Engineer: This site on IcmL (DotI), from Legionella, mixes oily and aromatic side chains on its strands with acidic ones on a neighbouring helix and loop. How does a helical minibinder of 84 residues cover the greasy parts while satisfying the polar groups among them?

The target sequence is: MINYLQKLLLVCFLLPTFCNASNEQVLNWTQQTLLKTLTLNYKNLDNQLESVKPNYTPEAWEDLRSFLGDKFVAIRDNQLVLHPTAIKTRQLIVQQGFENIIYWRVNQGIKVPELNLNLYFSAVVVKSNKPSYLIQSLTVTKESIN

The starting binder is: SEERRRLLGIINEIIEVFHDPLEIVVLYFIHMKGEDEARKFFIRVLRRLSPELKEASLELLEEAFDEFLPRIRRERAERRRRQR

Here is the predicted structure of the unmutated complex.
Amino acid sequence: MINYLQKLLLVCFLLPTFCNASNEQVLNWTQQTLLKTLTLNYKNLDNQLESVKPNYTPEAWEDLRSFLGDKFVAIRDNQLVLHPTAIKTRQLIVQQGFENIIYWRVNQGIKVPELNLNLYFSAVVVKSNKPSYLIQSLTVTKESIN
Amino acid sequence: SEERRRLLGIINEIIEVFHDPLEIVVLYFIHMKGEDEARKFFIRVLRRLSPELKEASLELLEEAFDEFLPRIRRERAERRRRQR
């Protein structure tokens, strides 16, 4: 009787500590991945996009490319070098899916002054082996700065 | 048949309630382990969530997966068009 209760208490102590470490890692990883994705230089655009592509599922990559379509033309035509910055407020929603598969919804805004845009991303993030996380789904709301 | 219609109704109700977590985990399995493992996952979950589906034919449950996967792919494609 007491052994069962002791095992239950031990599991409860471990779960909150583990979840907190993963949450911070996911938030930081997602922010840095989005910043890297948007840190684009017209001189090296294709290589830069190829370098970040492995952080996305093929479907999420297509979401991103569809969203940014005309912005790539603007970067090339106006010879832009982007300096994105993270908007300070961010949200994380932790969800336990079926069969103990955990996924995260991360809401993160990125300011891109050279495009005159604030970009508000909603990303579904999952655990992966290489890279350690993966953006599985991406939606974006654009807001003009001016 | 009447039984088939009833079981499809239960499947559709489960999919309506759990659409987002089913989509996310199905796509996770497709990416990490392949479509066969995603199909097996989908069937296991339907059988676990409903006693009536526990004994449902494999054919019925595979048909439900074969309708679900193209539907979520169409929903994503449509979402992309709206965001362009």

Analyst: It begins with helix 1 lying across the target's F98, I101, Y103, V124 and V126. Helix 2 also meets the target's F98 and adjacent E99, while arginines on helix 4 reach its E62 and D63. All the structures and outcomes here are model predictions, with no experimental check.

Engineer: Round 1 is V25S, in the binder's helix 1. What happens?

Analyst: It is predicted to boost binding and becomes the incumbent. Valine rests against the target's I101, whereas serine hydrogen bonds to the backbone of its F98. A small hydroxyl seems to suit this spot by satisfying a main-chain polar group. The binder's D20 also gains a salt bridge with the target's R105.

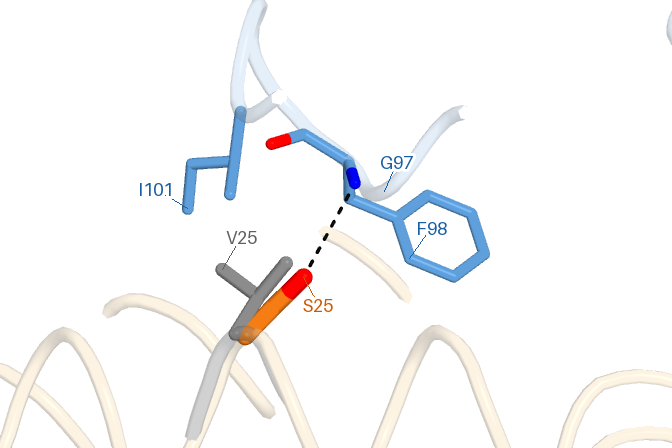
V25S beside target G97, F98 and I101, with the old binder laid onto the new pose; old side chains are gray, new ones orange and target residues blue. These views use one predicted model apiece and draw its polar contacts as dashes; the text counts only contacts that most of the models share.

Engineer: What about R44T, on helix 2?

Analyst: That is expected to reduce affinity, so R44 stays. Arginine forms a salt bridge with the target's E99, while threonine, short and uncharged, makes no steady contact. The bridge from binder D20 to target R105 disappears too.

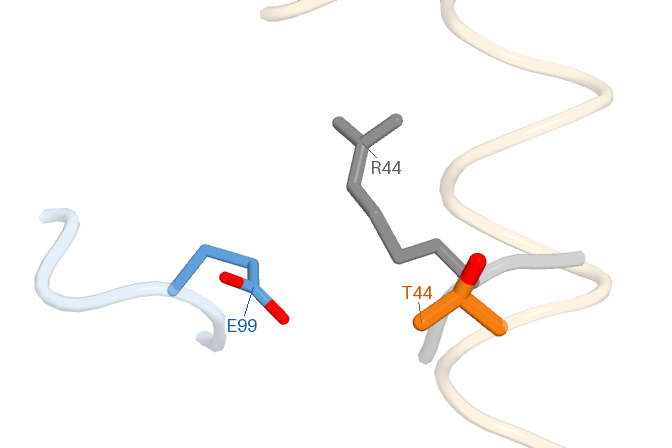
R44T with target E99.

Engineer: And R44M at the same position?

Analyst: It too is predicted to impair binding and is dropped. Methionine is long enough to lie against the target's E99 but cannot pair with its charge. Reach alone apparently does not replace the salt bridge.

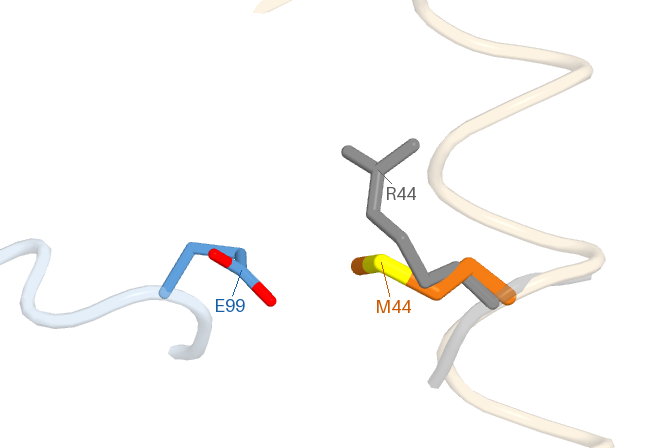
R44M with target E99.

Engineer: How does D20M, on helix 1, fare?

Analyst: It is inferior by the score, and D20 remains. The aspartate's salt bridge to the target's R105 gives way to a methionine that only grazes Y103 and R105. On binder helix 4, R76 loses its contact with target S137, and R84 its hydrogen bond to target S66. The loss may therefore be spread across the interface.

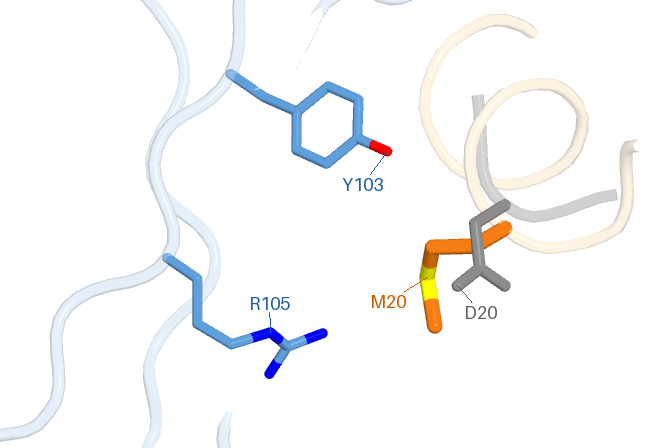
D20M with target Y103 and R105.

Engineer: Round 5 makes two changes in helix 1, P21R+H31N. What is the result?

Analyst: The pair is expected to enhance affinity and is carried forward. Like the proline, R21 touches the target's F98, but it adds hydrogen bonds to the backbone of Q96 and G97, plausible partners for arginine's many donors. N31 keeps histidine's contact with the target's T57, gives up L134 and hydrogen bonds to E59. The backbone of binder Y28 gains a hydrogen bond to target Q136, while binder D20 loses its bridge. The changes arrive together, so neither can be given the credit alone.

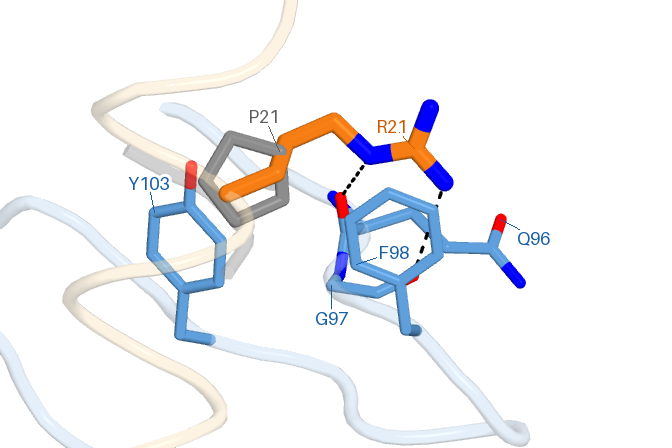
P21R with target Q96, G97, F98 and Y103.

Engineer: What does I30L+L49E do, across helices 1 and 2?

Analyst: It is predicted to be neutral, and the incumbent stands. Position 30 goes from no steady contact to brushing the target's E59. L49 sits against the target's F98, which glutamate hardly reaches. Binder R80 gains a salt bridge to target E62, and binder R76 loses contact with target S137. Either both positions are tolerant or the effects cancel.

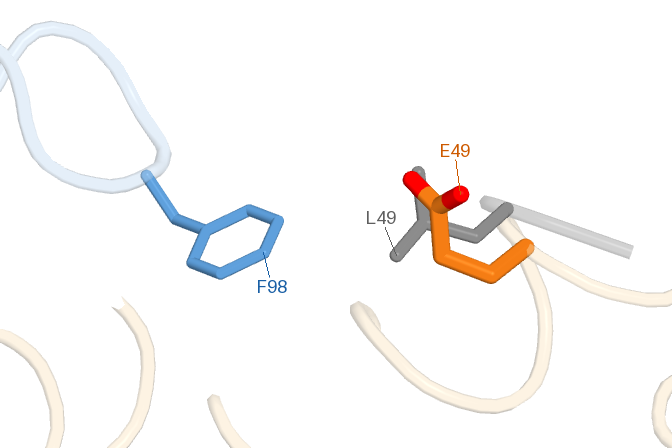
L49E with target F98.

Engineer: And Y28R+L49F, on those same two helices?

Analyst: This pair is predicted to diminish binding sharply and is set aside. Y28 covers the target's I101 and V126, with its backbone hydrogen bonded to Q136. Arginine retains only V126 and adds a hydrogen bond to the backbone of K127. F49 meets the target's F98 as leucine does, and binder R21 loses its bond to target G97. Poorer coverage of the oily strand surface is a possible cause, but this round cannot separate the two changes.

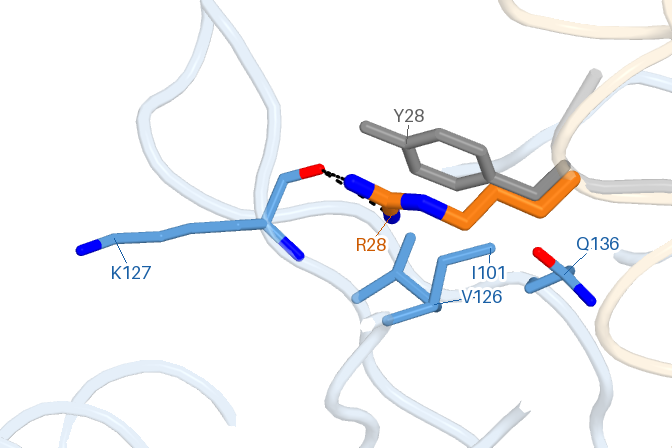
Y28R with target I101, V126, K127 and Q136.

Engineer: What of R84F, at the binder's C terminus?

Analyst: The change is predicted to be deleterious, so arginine is kept. R84 only skims the target's S66 and K142, and phenylalanine only skims K142. Such faint contacts do not explain the result.

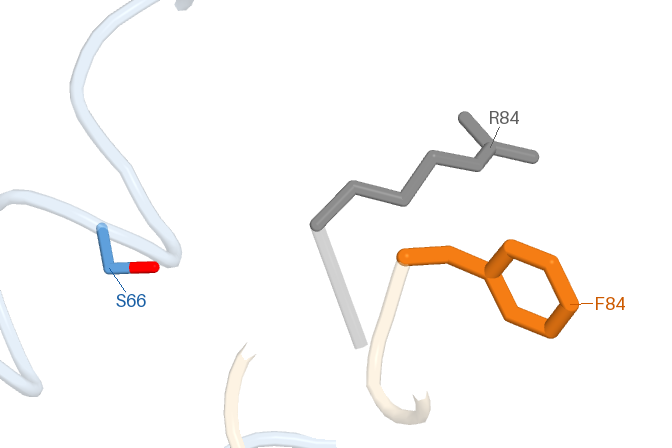
R84F with target S66.

Engineer: Round 9 is Q83Y, near the end of helix 4. How does it compare?

Analyst: It is inferior to the incumbent by the score and is not adopted. Glutamine and tyrosine both lie against the target's F67 in these models. The ring finds no new partner, and the contacts leave the decline unexplained.

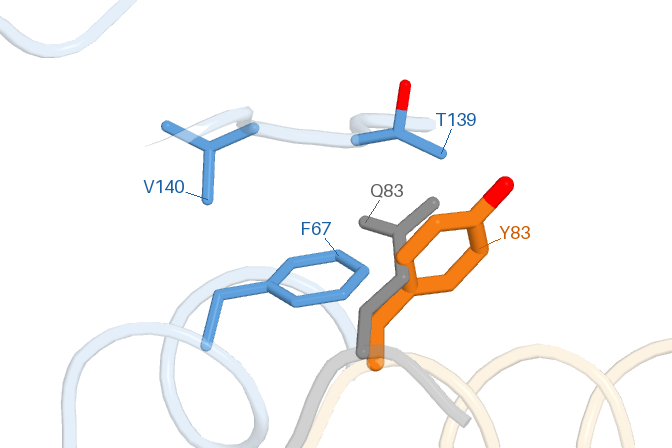
Q83Y with target F67, T139 and V140.

Engineer: What happens with Y28A, in helix 1?

Analyst: It is expected to reduce affinity greatly, and tyrosine stays. Alanine preserves the backbone hydrogen bond to the target's Q136 but loses contact with I101 and V126. Binder N31 also loses its bond to target E59. Since the main-chain bond survives, the ring's coverage of those two hydrophobic residues is probably what matters.

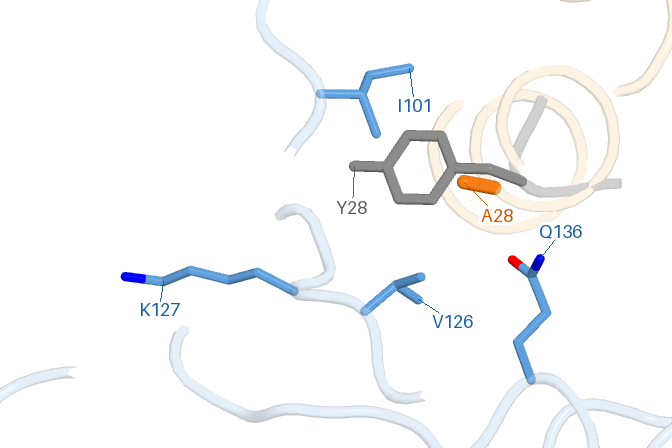
Y28A with target I101, V126, K127 and Q136.

Engineer: And S25F, a turn earlier on that helix?

Analyst: That is predicted to impair binding, so serine remains. Phenylalanine touches the target's G97, F98, I101 and Y103 but forfeits the hydrogen bond to the F98 backbone. Its neighbours rearrange: binder R21, L27 and Y28 pick up target Y103, E59 and K127 respectively, while R21 lets go of target G97, and Y28 of I101 and Q136. The bulk seems to buy contact at the expense of a better fit.

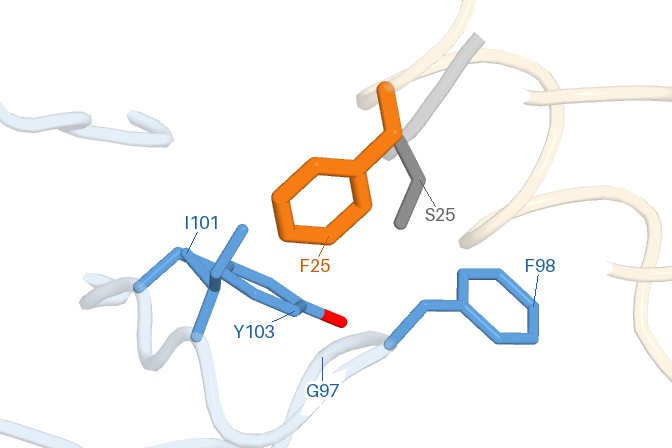
S25F with target G97, F98, I101 and Y103.

Engineer: How about F41M, on helix 2?

Analyst: It is superior by the score and joins the incumbent. Phenylalanine touches the target's F98 and E99, whereas methionine touches only E99, and the binder's F29 now reaches E99 as well. A slimmer, flexible side chain may let the binder settle around this loop, though the contacts do not establish that.

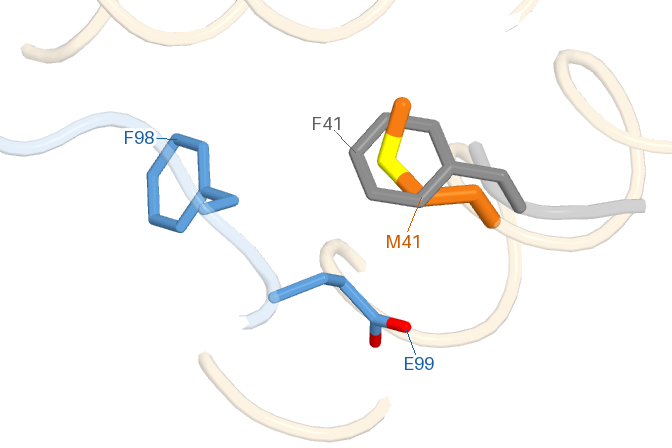
F41M with target F98 and E99.

Engineer: Round 13 is R44F, on the same helix. What is predicted?

Analyst: The change is expected to reduce affinity and is discarded. The ring lies against the target's E99, and binder V45 gains contact there too, but the salt bridge is gone. Threonine, methionine and phenylalanine all fall short of arginine, which points to the positive charge as the useful feature.

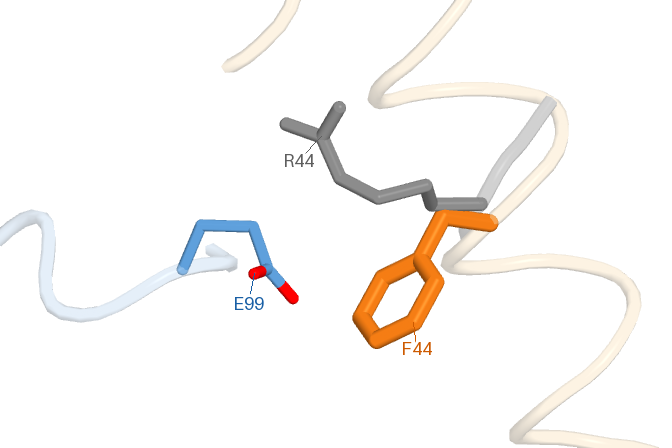
R44F with target E99.

Engineer: What does L22R, in helix 1, do?

Analyst: It is predicted to be severely deleterious, and leucine is retained. L22 is among the binder residues surrounding the target's F98. With arginine, the complex cannot be placed reliably, so there are no new contacts to interpret. A charge may be hard to accommodate in that hydrophobic cluster.

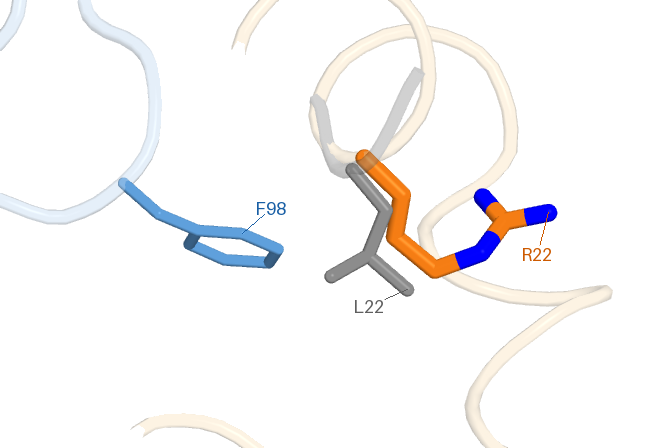
L22R with target F98.

Engineer: And Q83A, on helix 4?

Analyst: Binding is predicted to be essentially unchanged, so the incumbent keeps Q83. In this incumbent, glutamine only brushes the target's L138, T139, V140 and K142, while alanine sits against F67. Binder R79 loses its links to target D63 and T139, and binder R80 its backbone bond to target S66, without evident cost. The glutamine side chain appears to contribute little.

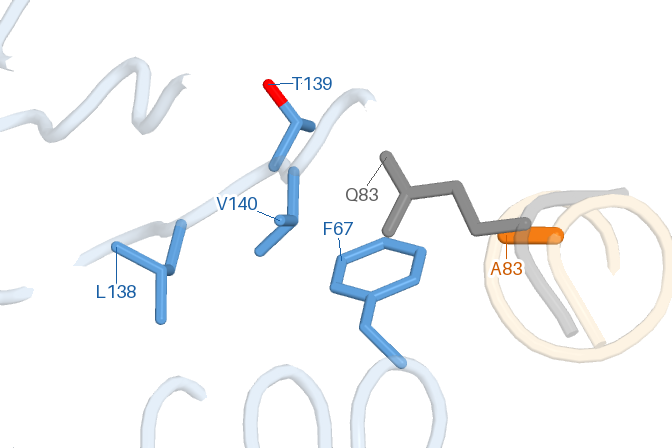
Q83A with target F67, L138, T139 and V140.

Engineer: What comes of I24W, in helix 1?

Analyst: It is predicted to diminish binding steeply and is rejected. Isoleucine fits against the target's Y103 and V124, with a backbone hydrogen bond to Q136. Tryptophan keeps Y103 and Q136, trades V124 for Q95 and adds a backbone bond to Y103. Meanwhile binder R76 loses target Q136 and S137, and binder R79 loses its bridge to target D63. The large ring may disturb how the binder sits, with effects reaching helix 4.

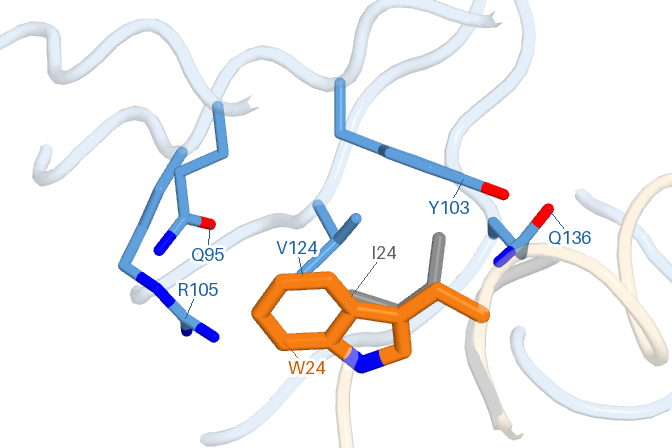
I24W with target Q95, Y103, R105, V124 and Q136.

Engineer: Round 17 is S25I. How does it do?

Analyst: Isoleucine is inferior by the score, and serine stays. It contacts the target's F98 and I101 but cannot make serine's hydrogen bond. Binder R21 loses its bonds to target Q96 and G97, and binder F29 leaves target I101. With valine, phenylalanine and isoleucine all behind serine, this position seems to want something small and polar.

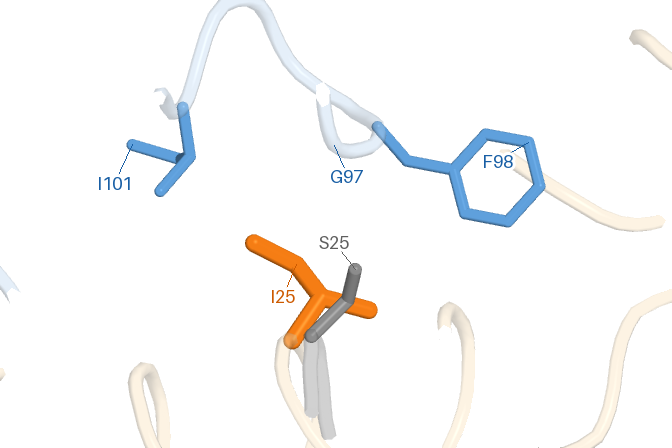
S25I with target G97, F98 and I101.

Engineer: What about Y28R by itself?

Analyst: It is predicted to impair binding, so Y28 remains. Arginine touches the target's I101, V126 and Q136 and bonds to the K127 backbone, but the binder's main-chain bond to Q136 is lost. So are the links from binder M32, R79 and R80 to target S128, D63 and S66 respectively. A flexible, charged chain seems an imperfect substitute for the ring. The decline is milder than with Y28R+L49F, but the incumbent differs too, so the gap cannot be pinned on L49F.

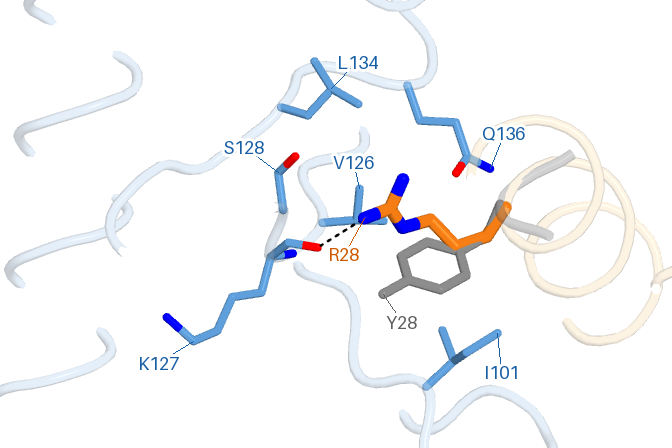
Y28R with target I101, V126, K127, S128, L134 and Q136.

Engineer: And I24W+R80H, on helices 1 and 4?

Analyst: The pair is expected to reduce affinity by a wide margin and is not kept. Here W24 retains isoleucine's contacts and adds the target's S137. R80 spans the target's E59, E62, D63 and S66, with a salt bridge to D63, whereas the shorter, mostly uncharged histidine only touches and hydrogen bonds to D63. Binder N31 loses its bond to target E59, and binder R79 loses target D63 and T139. I24W alone already brings a large predicted loss, so the share of R80H is unknown.

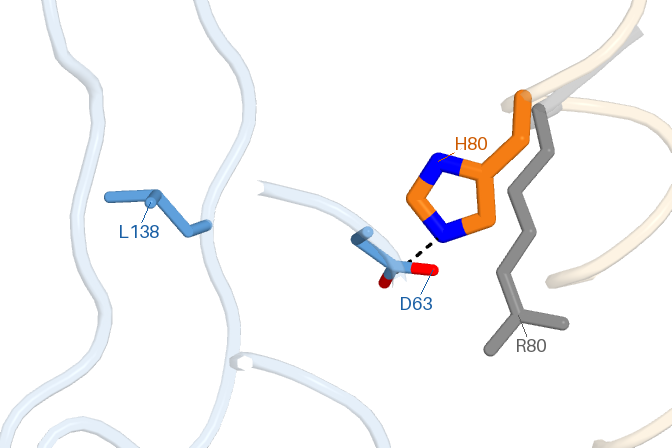
R80H with target D63 and L138, the old binder laid onto the new pose.

Engineer: Which design is best overall?

Analyst: The incumbent from round 12, carrying P21R+V25S+H31N+F41M. It is far superior to the start by the score, and its interface is predicted with confidence.

Its sequence is: SEERRRLLGIINEIIEVFHDRLEISVLYFINMKGEDEARKMFIRVLRRLSPELKEASLELLEEAFDEFLPRIRRERAERRRRQR

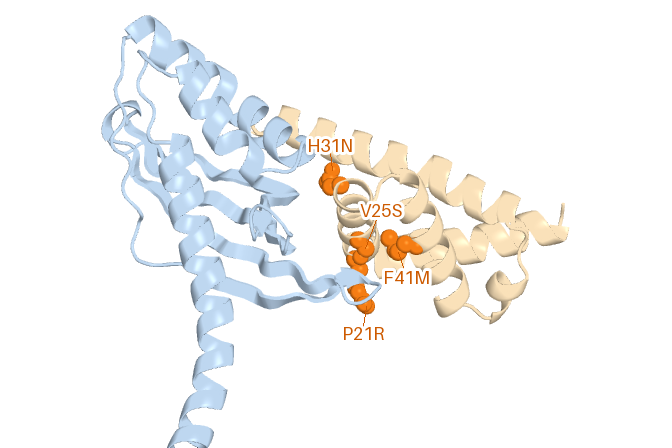
The whole final complex, with the target pale blue, the binder pale orange and the side chains that differ from the start as orange spheres.

Engineer: So what does this target want from a binder?

Analyst: The predictions favor a closely fitted hydrophobic centre on binder helix 1: leucine at 22 against the target's F98, isoleucine at 24 against its Y103 and V124, and tyrosine at 28 across its I101 and V126. Beside these, they favor a small hydrogen-bonding residue at binder position 25, facing the target's backbone, and the combination of R21 and N31.

Around the target's E99, they favor arginine at binder position 44 and methionine over phenylalanine at 41. The binder's R76, R79 and R80 pair with the target's D63 in the final model, although their individual worth is untested.

They weigh against charge at binder position 22, tryptophan at 24, hydrophobic side chains at 25, replacing the ring at 28 with alanine or arginine, and losing the charge at 44. Aromatics at 83 or 84 and methionine at 20 are also disfavored. Here, touching more of the target is no guarantee of stronger predicted binding.